The target was a ribosomal protein L7Ae/L30e/S12e/Gadd45 domain-containing protein from the Terrabacteria group.

Target sequence: MNRNKVLGDLGLARRANKLILGEIAAWELMKKGKAILAFLASDAGKNTSKRLVDKSTTYQVRLIRDFTAVELEQAVGLANIKVIALADAQFAQLLIQAIDE

Starting antibody Fv, numbered sequentially along each chain: VH: QVQLVQSGAEVKKPGSSVKVSCKASGYTSYDQIWNWVRQAPGQGLEWMGEILDELDETYYNEKFKAKATITADKSTSTAYMELSSLRSEDTAVYYCARIVDDDDDEFIYWGQGTTVTVSS VL: DIQMTQSPSSLSASVGDRVTITCRASQDDDDELNWYQQKPGKAPKLLIYYADNLASGVPSRFSGSGSGTDFTFTISSLQPEDIATYFCQQDHGSPKTFGGGTKVEIK

Computed backbone of the complex, before any changes:
Amino acid sequence: MNRNKVLGDLGLARRANKLILGEIAAWELMKKGKAILAFLASDAGKNTSKRLVDKSTTYQVRLIRDFTAVELEQAVGLANIKVIALADAQFAQLLIQAIDE
Amino acid sequence: QVQLVQSGAEVKKPGSSVKVSCKASGYTSYDQIWNWVRQAPGQGLEWMGEILDELDETYYNEKFKAKATITADKSTSTAYMELSSLRSEDTAVYYCARIVDDDDDEFIYWGQGTTVTVSS
Amino acid sequence: DIQMTQSPSSLSASVGDRVTITCRASQDDDDELNWYQQKPGKAPKLLIYYADNLASGVPSRFSGSGSGTDFTFTISSLQPEDIATYFCQQDHGSPKTFGGGTKVEIK
Repeated sequence: MNRNKVLGDLGLARRANKLILGEIAAWELMKKGKAILAFLASDAGKNTSKRLVDKSTTYQVRLIRDFTAVELEQAVGLANIKVIALADAQFAQLLIQAIDE
Repeated sequence: QVQLVQSGAEVKKPGSSVKVSCKASGYTSYDQIWNWVRQAPGQGLEWMGEILDELDETYYNEKFKAKATITADKSTSTAYMELSSLRSEDTAVYYCARIVDDDDDEFIYWGQGTTVTVSS
Repeated sequence: DIQMTQSPSSLSASVGDRVTITCRASQDDDDELNWYQQKPGKAPKLLIYYADNLASGVPSRFSGSGSGTDFTFTISSLQPEDIATYFCQQDHGSPKTFGGGTKVEIK
């Protein structure tokens, strides 16, 4: 995993308005079959973590848990971010390439 | 703290339309999903639909798809539901609601309800 | 659609009694089940989410349990302010659906 590239690519996706922010929105995207990739802060609360892990497994969405809330917040330039989802194929592929390095 | 304030009660004739508004204040969550729920007199609750404001995507209960049009205005933090071709069976209290997570807890904020009465 | 069968439709109990309400989903709802309290003329209030999580600020006498298709809501010691109608609601499928409600009264 190229951590700096993943965080940089998240910043690009945010500026392009291609990020879905928040647990509830991400969850609805998964249920509707639109989520390609999701991020869950490694230090998210126990209940949030259980729900997101359960949903990503049920709906077969790749879940990335390698980043803290602070790392995700700094990457996207927003406060209080625990969950990020992507439905855009181009940005999801860009992020997956960096994740798989 | 989030407050949802809905527009006032409406008395309408059959065949007309009504647009109910729901304005959020004090809101800082990124979860921008508005739900609409109805409750006919003496009846239970029925989910009508939702709008995912950030995606501008609306999902309807099929029962209400021809009756209701759900929209939102991000700039004013206001959601709308328009009911068309009103009939007496559309008489109900209509609620807006939002579900948000805050510090590993889940909160639901409800509007006070809007009574729509359809009578000739 | 996932149908929610809630029972009983009404009950009457004394202050201090243990009250139990059940909901059965027509198919597995992945524990995406909420419990609401509604008092006359008021909007519903969330008590329990995701089957067994107590919502913030809700008294500990309220609890939820169950999984899959069978869910239980319990008031461990009924209080006068608990007179209300209680609803389960599944949030797994589309449309989201509610149980028929349980009216709780004090003897």

All structures and outcomes below were predicted by computation, and none was tested experimentally.

Trial 1 combined heavy-chain Asp101Leu with light-chain Asn53Tyr, and the calculation was indifferent to the pair. In CDR-H3, leucine kept the aspartate's packing against target Glu23 and Ile24 without placing a negative charge beside Glu23. That relief brought no evident benefit, and light-chain position 53, in CDR-L2, only grazed the target with either side chain. The starting design remained the parent sequence.

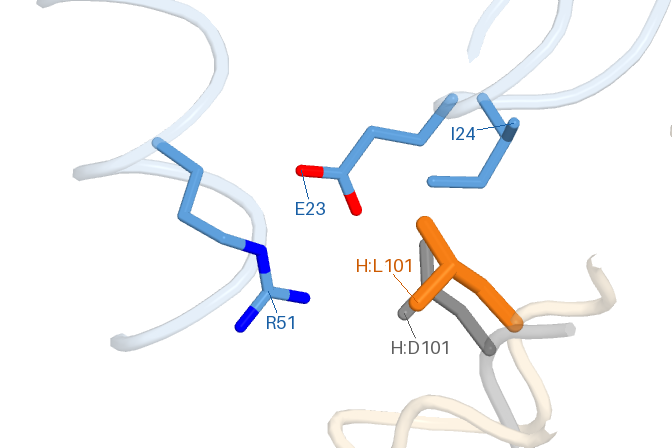
Heavy-chain Asp101Leu near target Glu23, Ile24 and Arg51, with the old side chain gray, the new one orange and target residues blue. These views use one predicted model apiece and draw its polar contacts as dashes; the description keeps to bonds found in a majority of the models.

Heavy-chain Glu57Asp/light-chain Tyr50Gln, in trial 2, was neither favored nor disfavored. The shorter acid in CDR-H2 retained the salt bridge to target Lys34 but no longer packed against it. In CDR-L2, glutamine took over the tyrosine's contact with target Arg51 and also reached Trp27.

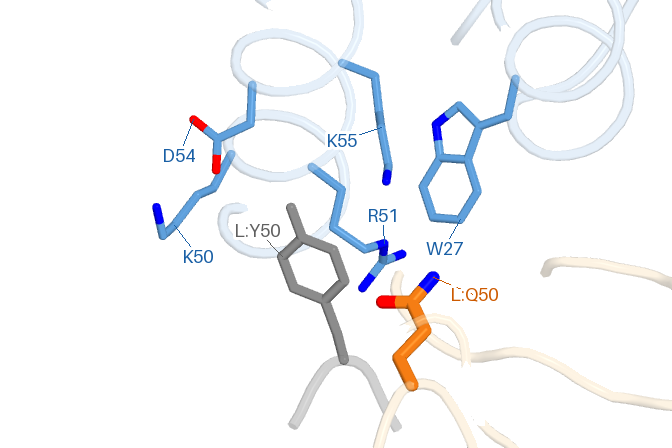
Light-chain Tyr50Gln with target Trp27, Arg51, Asp54 and Lys55.

Trial 3 introduced heavy-chain Tyr30Ile/light-chain Glu32Asp, with no appreciable effect. The CDR-H1 tyrosine had lain against target Leu21, Leu78, Ala79 and Ile81 and hydrogen-bonded to the Ala79 backbone; isoleucine reached only Leu21. Shortening the CDR-L1 glutamate removed its salt bridges to target Lys31 and Lys55, although light-chain His92 gained a hydrogen bond to Lys55. The contacts did not explain why such losses were tolerated.

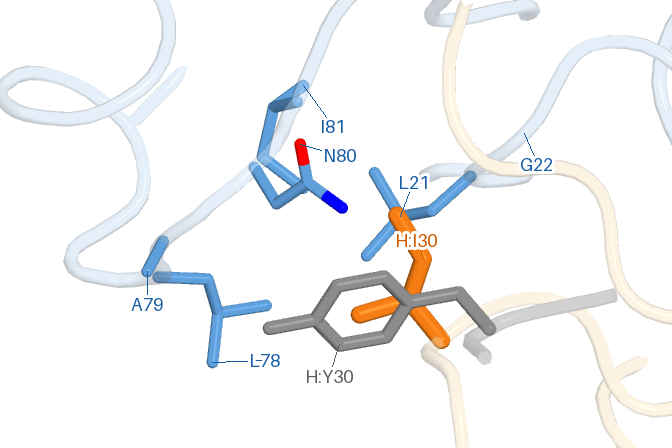
Heavy-chain Tyr30Ile with target Leu21, Leu78, Ala79 and Ile81.

In trial 4, heavy-chain Glu50Asp/Asp101Asn and light-chain Glu32Tyr came out level with the parent sequence. Heavy-chain Asp50, in CDR-H2, still paired with target Lys32 and sat near the like-charged Glu28, while Asn101 preserved packing without the charge. Light-chain Tyr32 gave up the salt bridges but lay against target Trp27, Arg51 and Lys55 and hydrogen-bonded to the Arg51 backbone, possibly an even exchange.

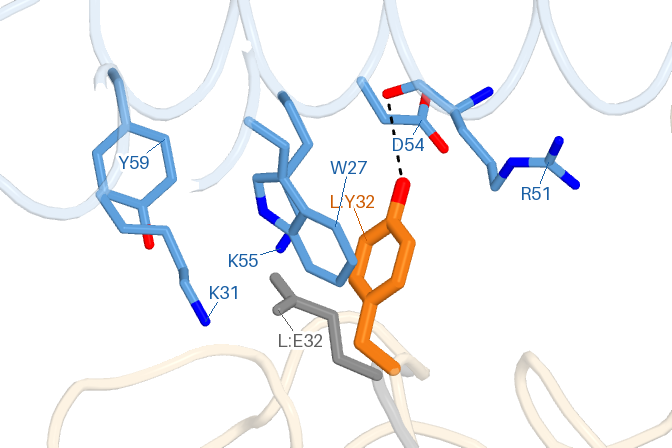
Light-chain Glu32Tyr with target Trp27, Lys31, Arg51 and Lys55.

The calculation showed no preference for or against heavy-chain Asp104Thr/light-chain Asp91Glu in trial 5. The CDR-H3 aspartate had hydrogen-bonded to the backbone of target Lys46, Asn47 and Thr48 at the start of a helix, a site that generally suits a carboxylate. Threonine made no persistent contact, yet no penalty appeared. Light-chain Glu91, in CDR-L3, kept both the backbone hydrogen bond to target Lys31 and the proximity to Glu28.

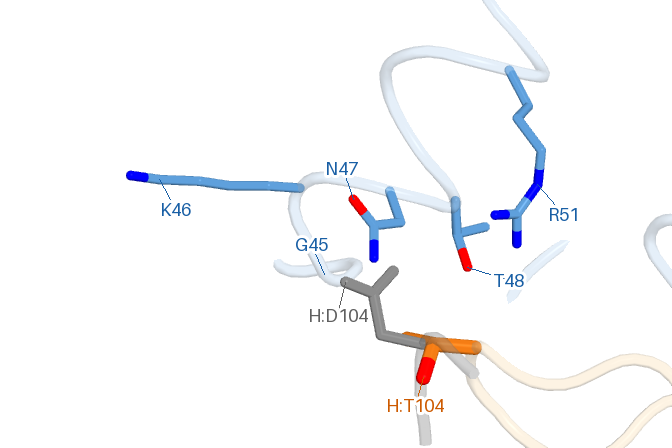
Heavy-chain Asp104Thr with target Gly45, Lys46, Asn47 and Thr48.

Trial 6, heavy-chain Tyr59Phe/Ile99Val, made essentially no difference. Removing the hydroxyl in CDR-H2 cost a hydrogen bond to target Lys34, but the ring still rested on Lys32, suggesting that the hydroxyl was dispensable. In CDR-H3, valine met target Ile24 as isoleucine had.

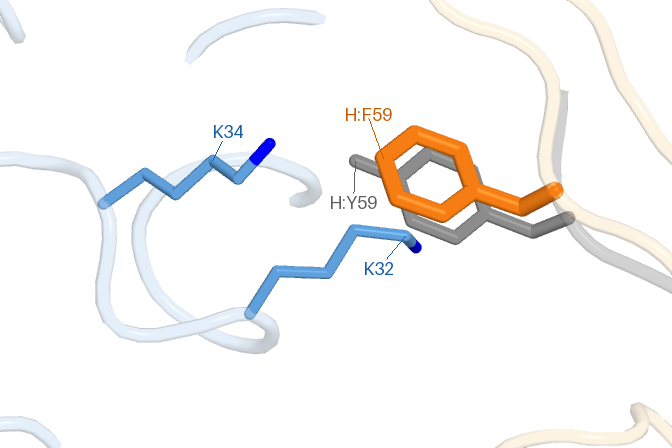
Heavy-chain Tyr59Phe with target Lys32 and Lys34.

Heavy-chain Ile99Phe/light-chain Asp30Gly was likewise neutral in trial 7. Phenylalanine also contacted only target Ile24, so position 99 appeared to accept hydrophobic side chains of quite different sizes. Glycine in CDR-L1 abolished a salt bridge to target Lys55 at no evident cost.

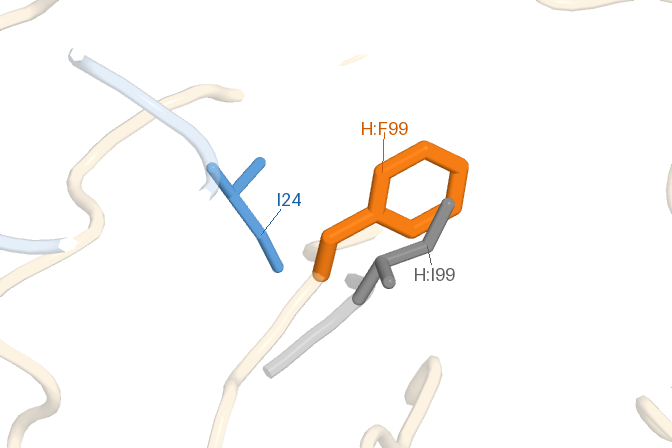
Heavy-chain Ile99Phe with target Ile24.

For heavy-chain Ile33Asn/light-chain Tyr50Trp, in trial 8, the outcome was again unchanged. The CDR-H1 isoleucine had covered target Ile24, Ala25 and Glu28, whereas the polar asparagine only brushed Ile24. Tryptophan added Trp27 to the existing contact with target Arg51. This and new heavy-chain hydrogen bonds to the backbone of target Leu21 and Glu23 may have offset the lost packing.

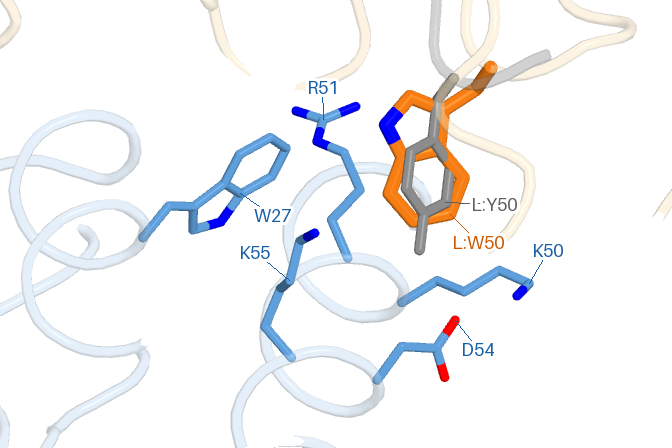
Light-chain Tyr50Trp with target Trp27, Arg51, Asp54 and Lys55.

Trial 9 tested light-chain Asn53Leu/Asp91Pro, which the calculation rated about equal to the parent sequence, still the starting design. Leucine, like asparagine, made only glancing contact with target Asn47. Proline removed the negative charge near target Glu28 and kept the hydrogen bond to Lys31, which needed only the binder's backbone.

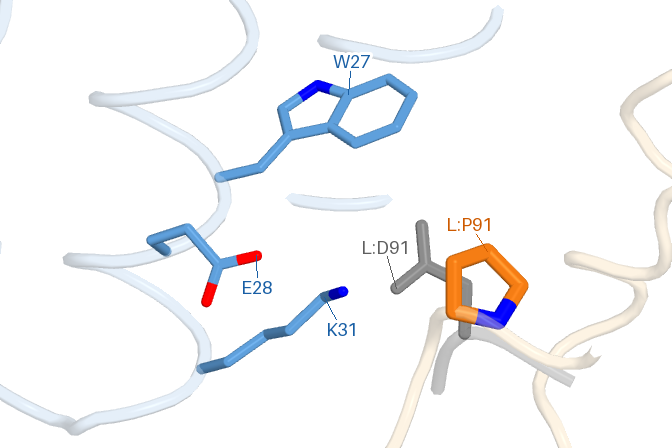
Light-chain Asp91Pro with target Trp27, Glu28 and Lys31.

In trial 10, heavy-chain Glu54Gln/light-chain Lys96Tyr was favored by the calculation and became the parent sequence. The CDR-H2 glutamate had made no lasting contact, whereas glutamine settled against target Ile20 and Leu21 and hydrogen-bonded to the Leu21 backbone. A neutral amide is probably easier to bury beside these hydrophobic residues. In CDR-L3, tyrosine traded the lysine's salt bridge with target Glu28 for hydrogen bonds to Glu28 and Lys32 and packing on Glu28 and Lys31. Light-chain Asp30 and His92 also reached target Thr58 and Tyr59, respectively. Either replacement could have supplied the gain.

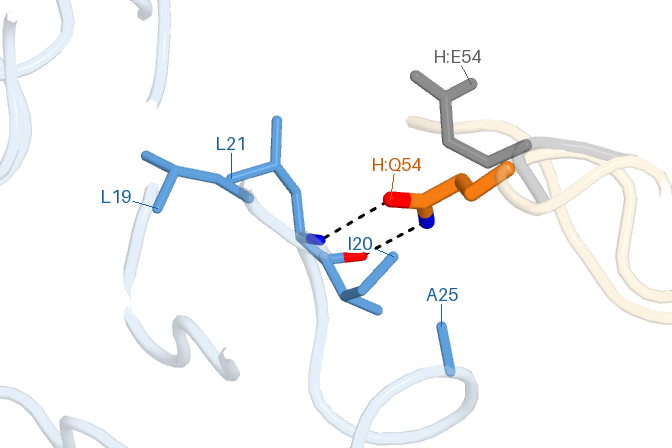
Heavy-chain Glu54Gln with target Leu19, Ile20, Leu21 and Ala25.

Heavy-chain Tyr59Asn/light-chain Glu32Asn followed in trial 11 and was strongly disfavored. The tyrosine had rested on target Lys32 and Lys34, but asparagine scarcely reached Lys32, and the salt bridge from heavy-chain Glu50 to that lysine disappeared. Light-chain Asn32 contacted target Trp27 and reduced the Lys55 salt bridge to a hydrogen bond. Because earlier replacements at light-chain position 32 had been tolerated, loss of the ring seemed the likelier cause, though it was not isolated.

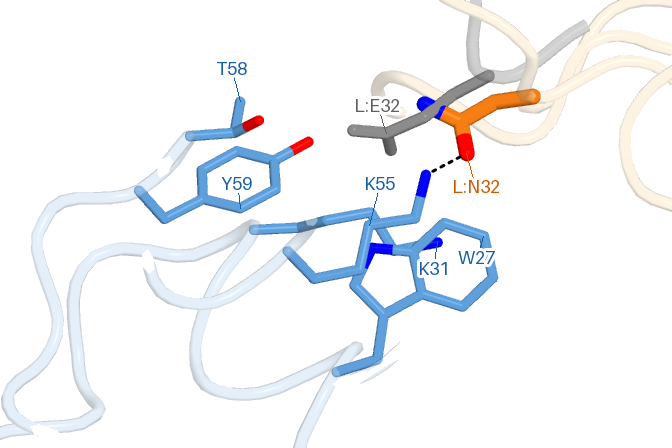
Light-chain Glu32Asn with target Trp27, Lys31 and Lys55.

Trial 12 paired heavy-chain Glu106Trp with light-chain Asn53Leu; the calculation favored the result, and both replacements were carried forward. The CDR-H3 glutamate had contacted only target Ile24. Tryptophan spread across Glu23, Ile24, Trp27 and Arg51 and hydrogen-bonded to Glu23, as suits a broad ring bearing a donor. Light-chain Leu53 only skimmed target Arg51 and had been part of a neutral pair in trial 9, so the tryptophan was the more plausible contributor.

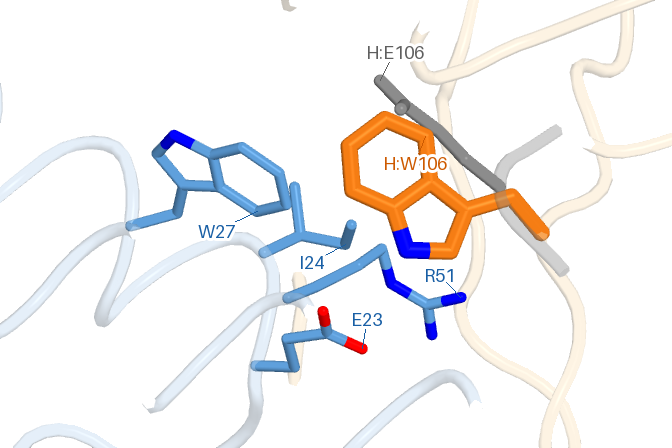
Heavy-chain Glu106Trp with target Glu23, Ile24, Trp27 and Arg51.

The calculation disfavored heavy-chain Tyr59Arg/light-chain Asp30Asn in trial 13. Arginine still lay against target Lys32 but brought a positive charge close to both Lys31 and Lys32, which was probably repulsive. Light-chain Asn30 kept its contacts with target Thr58 and lost those with Lys55, including the salt bridge. As in trial 11, the decline accompanied loss of the aromatic ring at heavy-chain position 59.

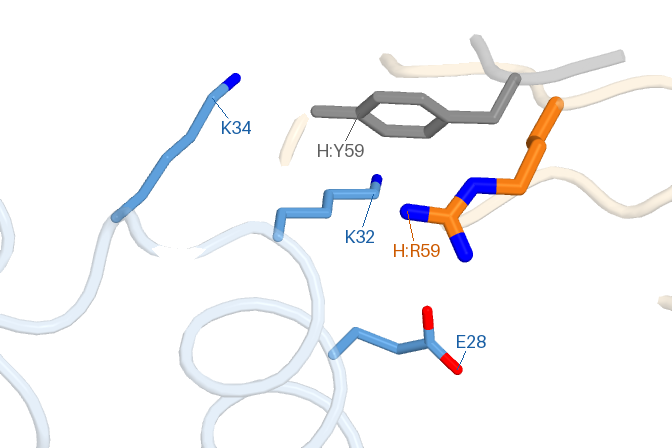
Heavy-chain Tyr59Arg with target Glu28, Lys32 and Lys34.

In trial 14, heavy-chain Ile33Val/Asp101Ala with light-chain Gly93Lys was favored and gave the next parent sequence. Valine preserved the packing on target Ile24, Ala25 and Glu28. Alanine stayed against target Glu23 and Ile24, shedding the like-charge contact with Glu23 along with a salt bridge to Arg51. Light-chain position 93, in CDR-L3, had no stable contact before or after. Charge relief may have helped, but it had brought no gain in trials 1 and 4, and the contacts left the cause unclear.

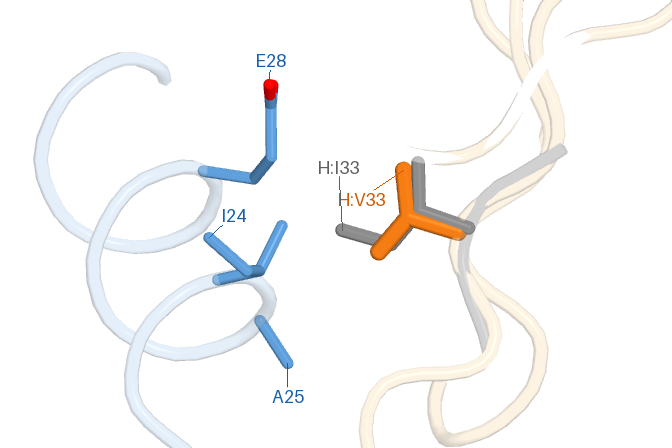
Heavy-chain Ile33Val with target Ile24, Ala25 and Glu28.

Trial 15, comprising heavy-chain Val33Thr and light-chain Asp30Glu/Tyr96Lys, was disfavored by the calculation. Threonine, similar in size to valine but polar, kept only a faint contact with target Ile24. Light-chain Glu30 exchanged a hydrogen bond to target Thr58 for a backbone-mediated one to Lys55. Light-chain Lys96 restored the salt bridge to target Glu28 but lost the ring's packing and sat near Lys31 and Lys32. The penalty could not be assigned to one replacement.

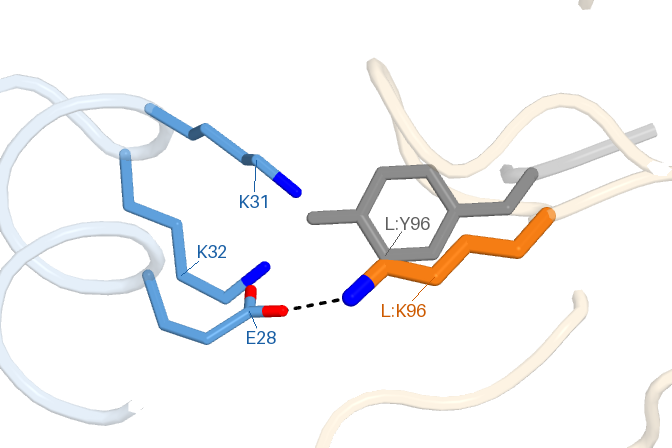
Light-chain Tyr96Lys with target Glu28, Lys31 and Lys32.

With heavy-chain Asp103Arg/light-chain Tyr50Trp, trial 16 roughly matched the parent sequence. The CDR-H3 aspartate had been marginal to the interface, and arginine hydrogen-bonded to target Thr48 only through its own backbone. Light-chain Trp50 gave up the tyrosine's hydrogen bond to target Asp54 and extended its packing from Lys55 to Trp27 and Arg51, again with no net advantage.

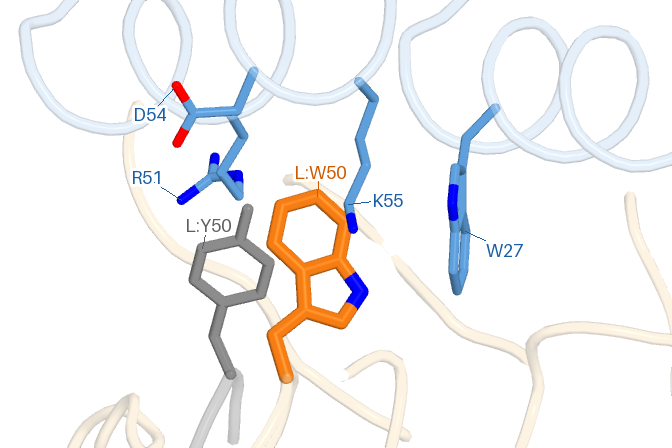
Light-chain Tyr50Trp with target Trp27, Arg51, Asp54 and Lys55.

Heavy-chain Thr58Ala/Trp106Tyr and light-chain Tyr96Lys, in trial 17, were neither favored nor disfavored. Heavy-chain position 58, in CDR-H2, stayed clear of the target. Tyr106 lost target Glu23 and Ile24 but retained Trp27 and Arg51, suggesting that a smaller ring could suffice. Light-chain Lys96 again paired with target Glu28 near Lys31, while light-chain Asp91 gained a salt bridge to Lys31. The lysine was therefore tolerable in this setting, which cast doubt on it as the sole cause in trial 15.

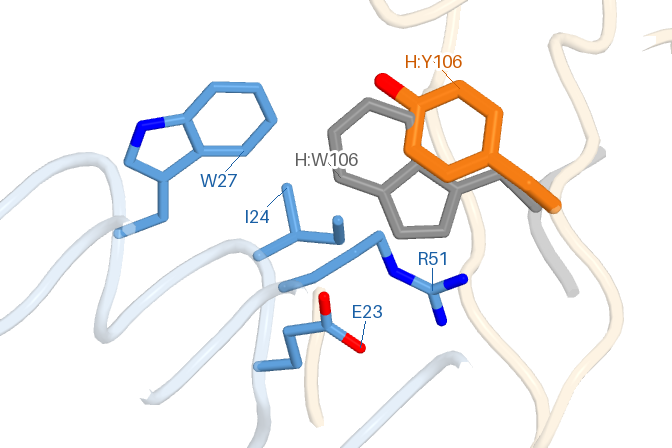
Heavy-chain Trp106Tyr with target Glu23, Ile24, Trp27 and Arg51.

Trial 18 applied heavy-chain Asp103Asn/light-chain Asp30Tyr and produced no clear change. Asparagine lost the aspartate's slight contacts with target Thr48 and Lys82. Light-chain Tyr30 still packed against target Thr58 without the hydrogen bond, consistent with a permissive position.

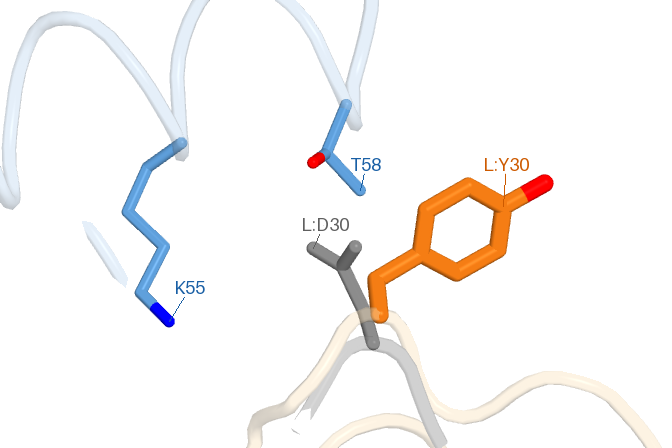
Light-chain Asp30Tyr with target Lys55 and Thr58.

The best design overall was that of trial 14, which carried heavy-chain Ile33Val/Glu54Gln/Asp101Ala/Glu106Trp and light-chain Asn53Leu/Gly93Lys/Lys96Tyr. The calculation strongly favored it over the starting design and predicted its interface with confidence.

Final sequence: VH: QVQLVQSGAEVKKPGSSVKVSCKASGYTSYDQVWNWVRQAPGQGLEWMGEILDQLDETYYNEKFKAKATITADKSTSTAYMELSSLRSEDTAVYYCARIVADDDDWFIYWGQGTTVTVSS VL: DIQMTQSPSSLSASVGDRVTITCRASQDDDDELNWYQQKPGKAPKLLIYYADLLASGVPSRFSGSGSGTDFTFTISSLQPEDIATYFCQQDHKSPYTFGGGTKVEIK

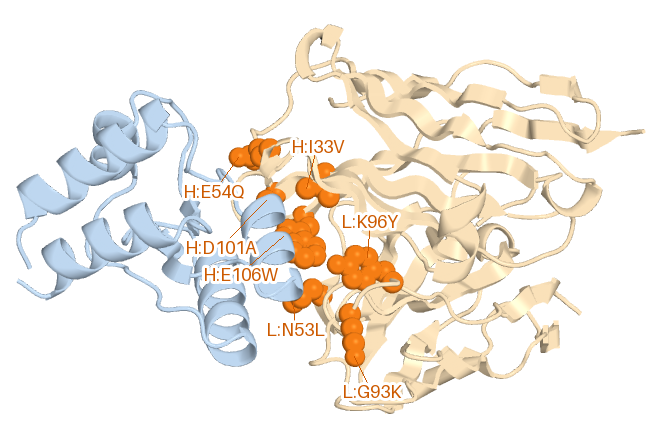
The final complex, with the target pale blue, the binder pale orange and side chains that differ from the start shown as orange spheres.

Overall, the predictions favored uncharged, often aromatic side chains along the target helix from Glu23 to Lys32, although every replacement was tested in combination. The preferred set comprised an aromatic ring at heavy-chain position 106 against target Trp27 and Arg51, another at heavy-chain 59 against Lys32, and tyrosine at light-chain 96 beside Glu28 and Lys31. It also included glutamine at heavy-chain 54 against target Ile20 and Leu21, and small nonpolar residues at heavy-chain 33 and 101 around Ile24.

Heavy-chain Tyr30 and Asp104 made extensive contacts but proved replaceable in the starting design, and light-chain positions 30 and 50 accepted varied chemistry. Individual salt bridges often appeared expendable. The predictions argued against a short polar or positively charged side chain at heavy-chain position 59 and, less firmly, against combining a polar residue at heavy-chain 33 with lysine at light-chain 96.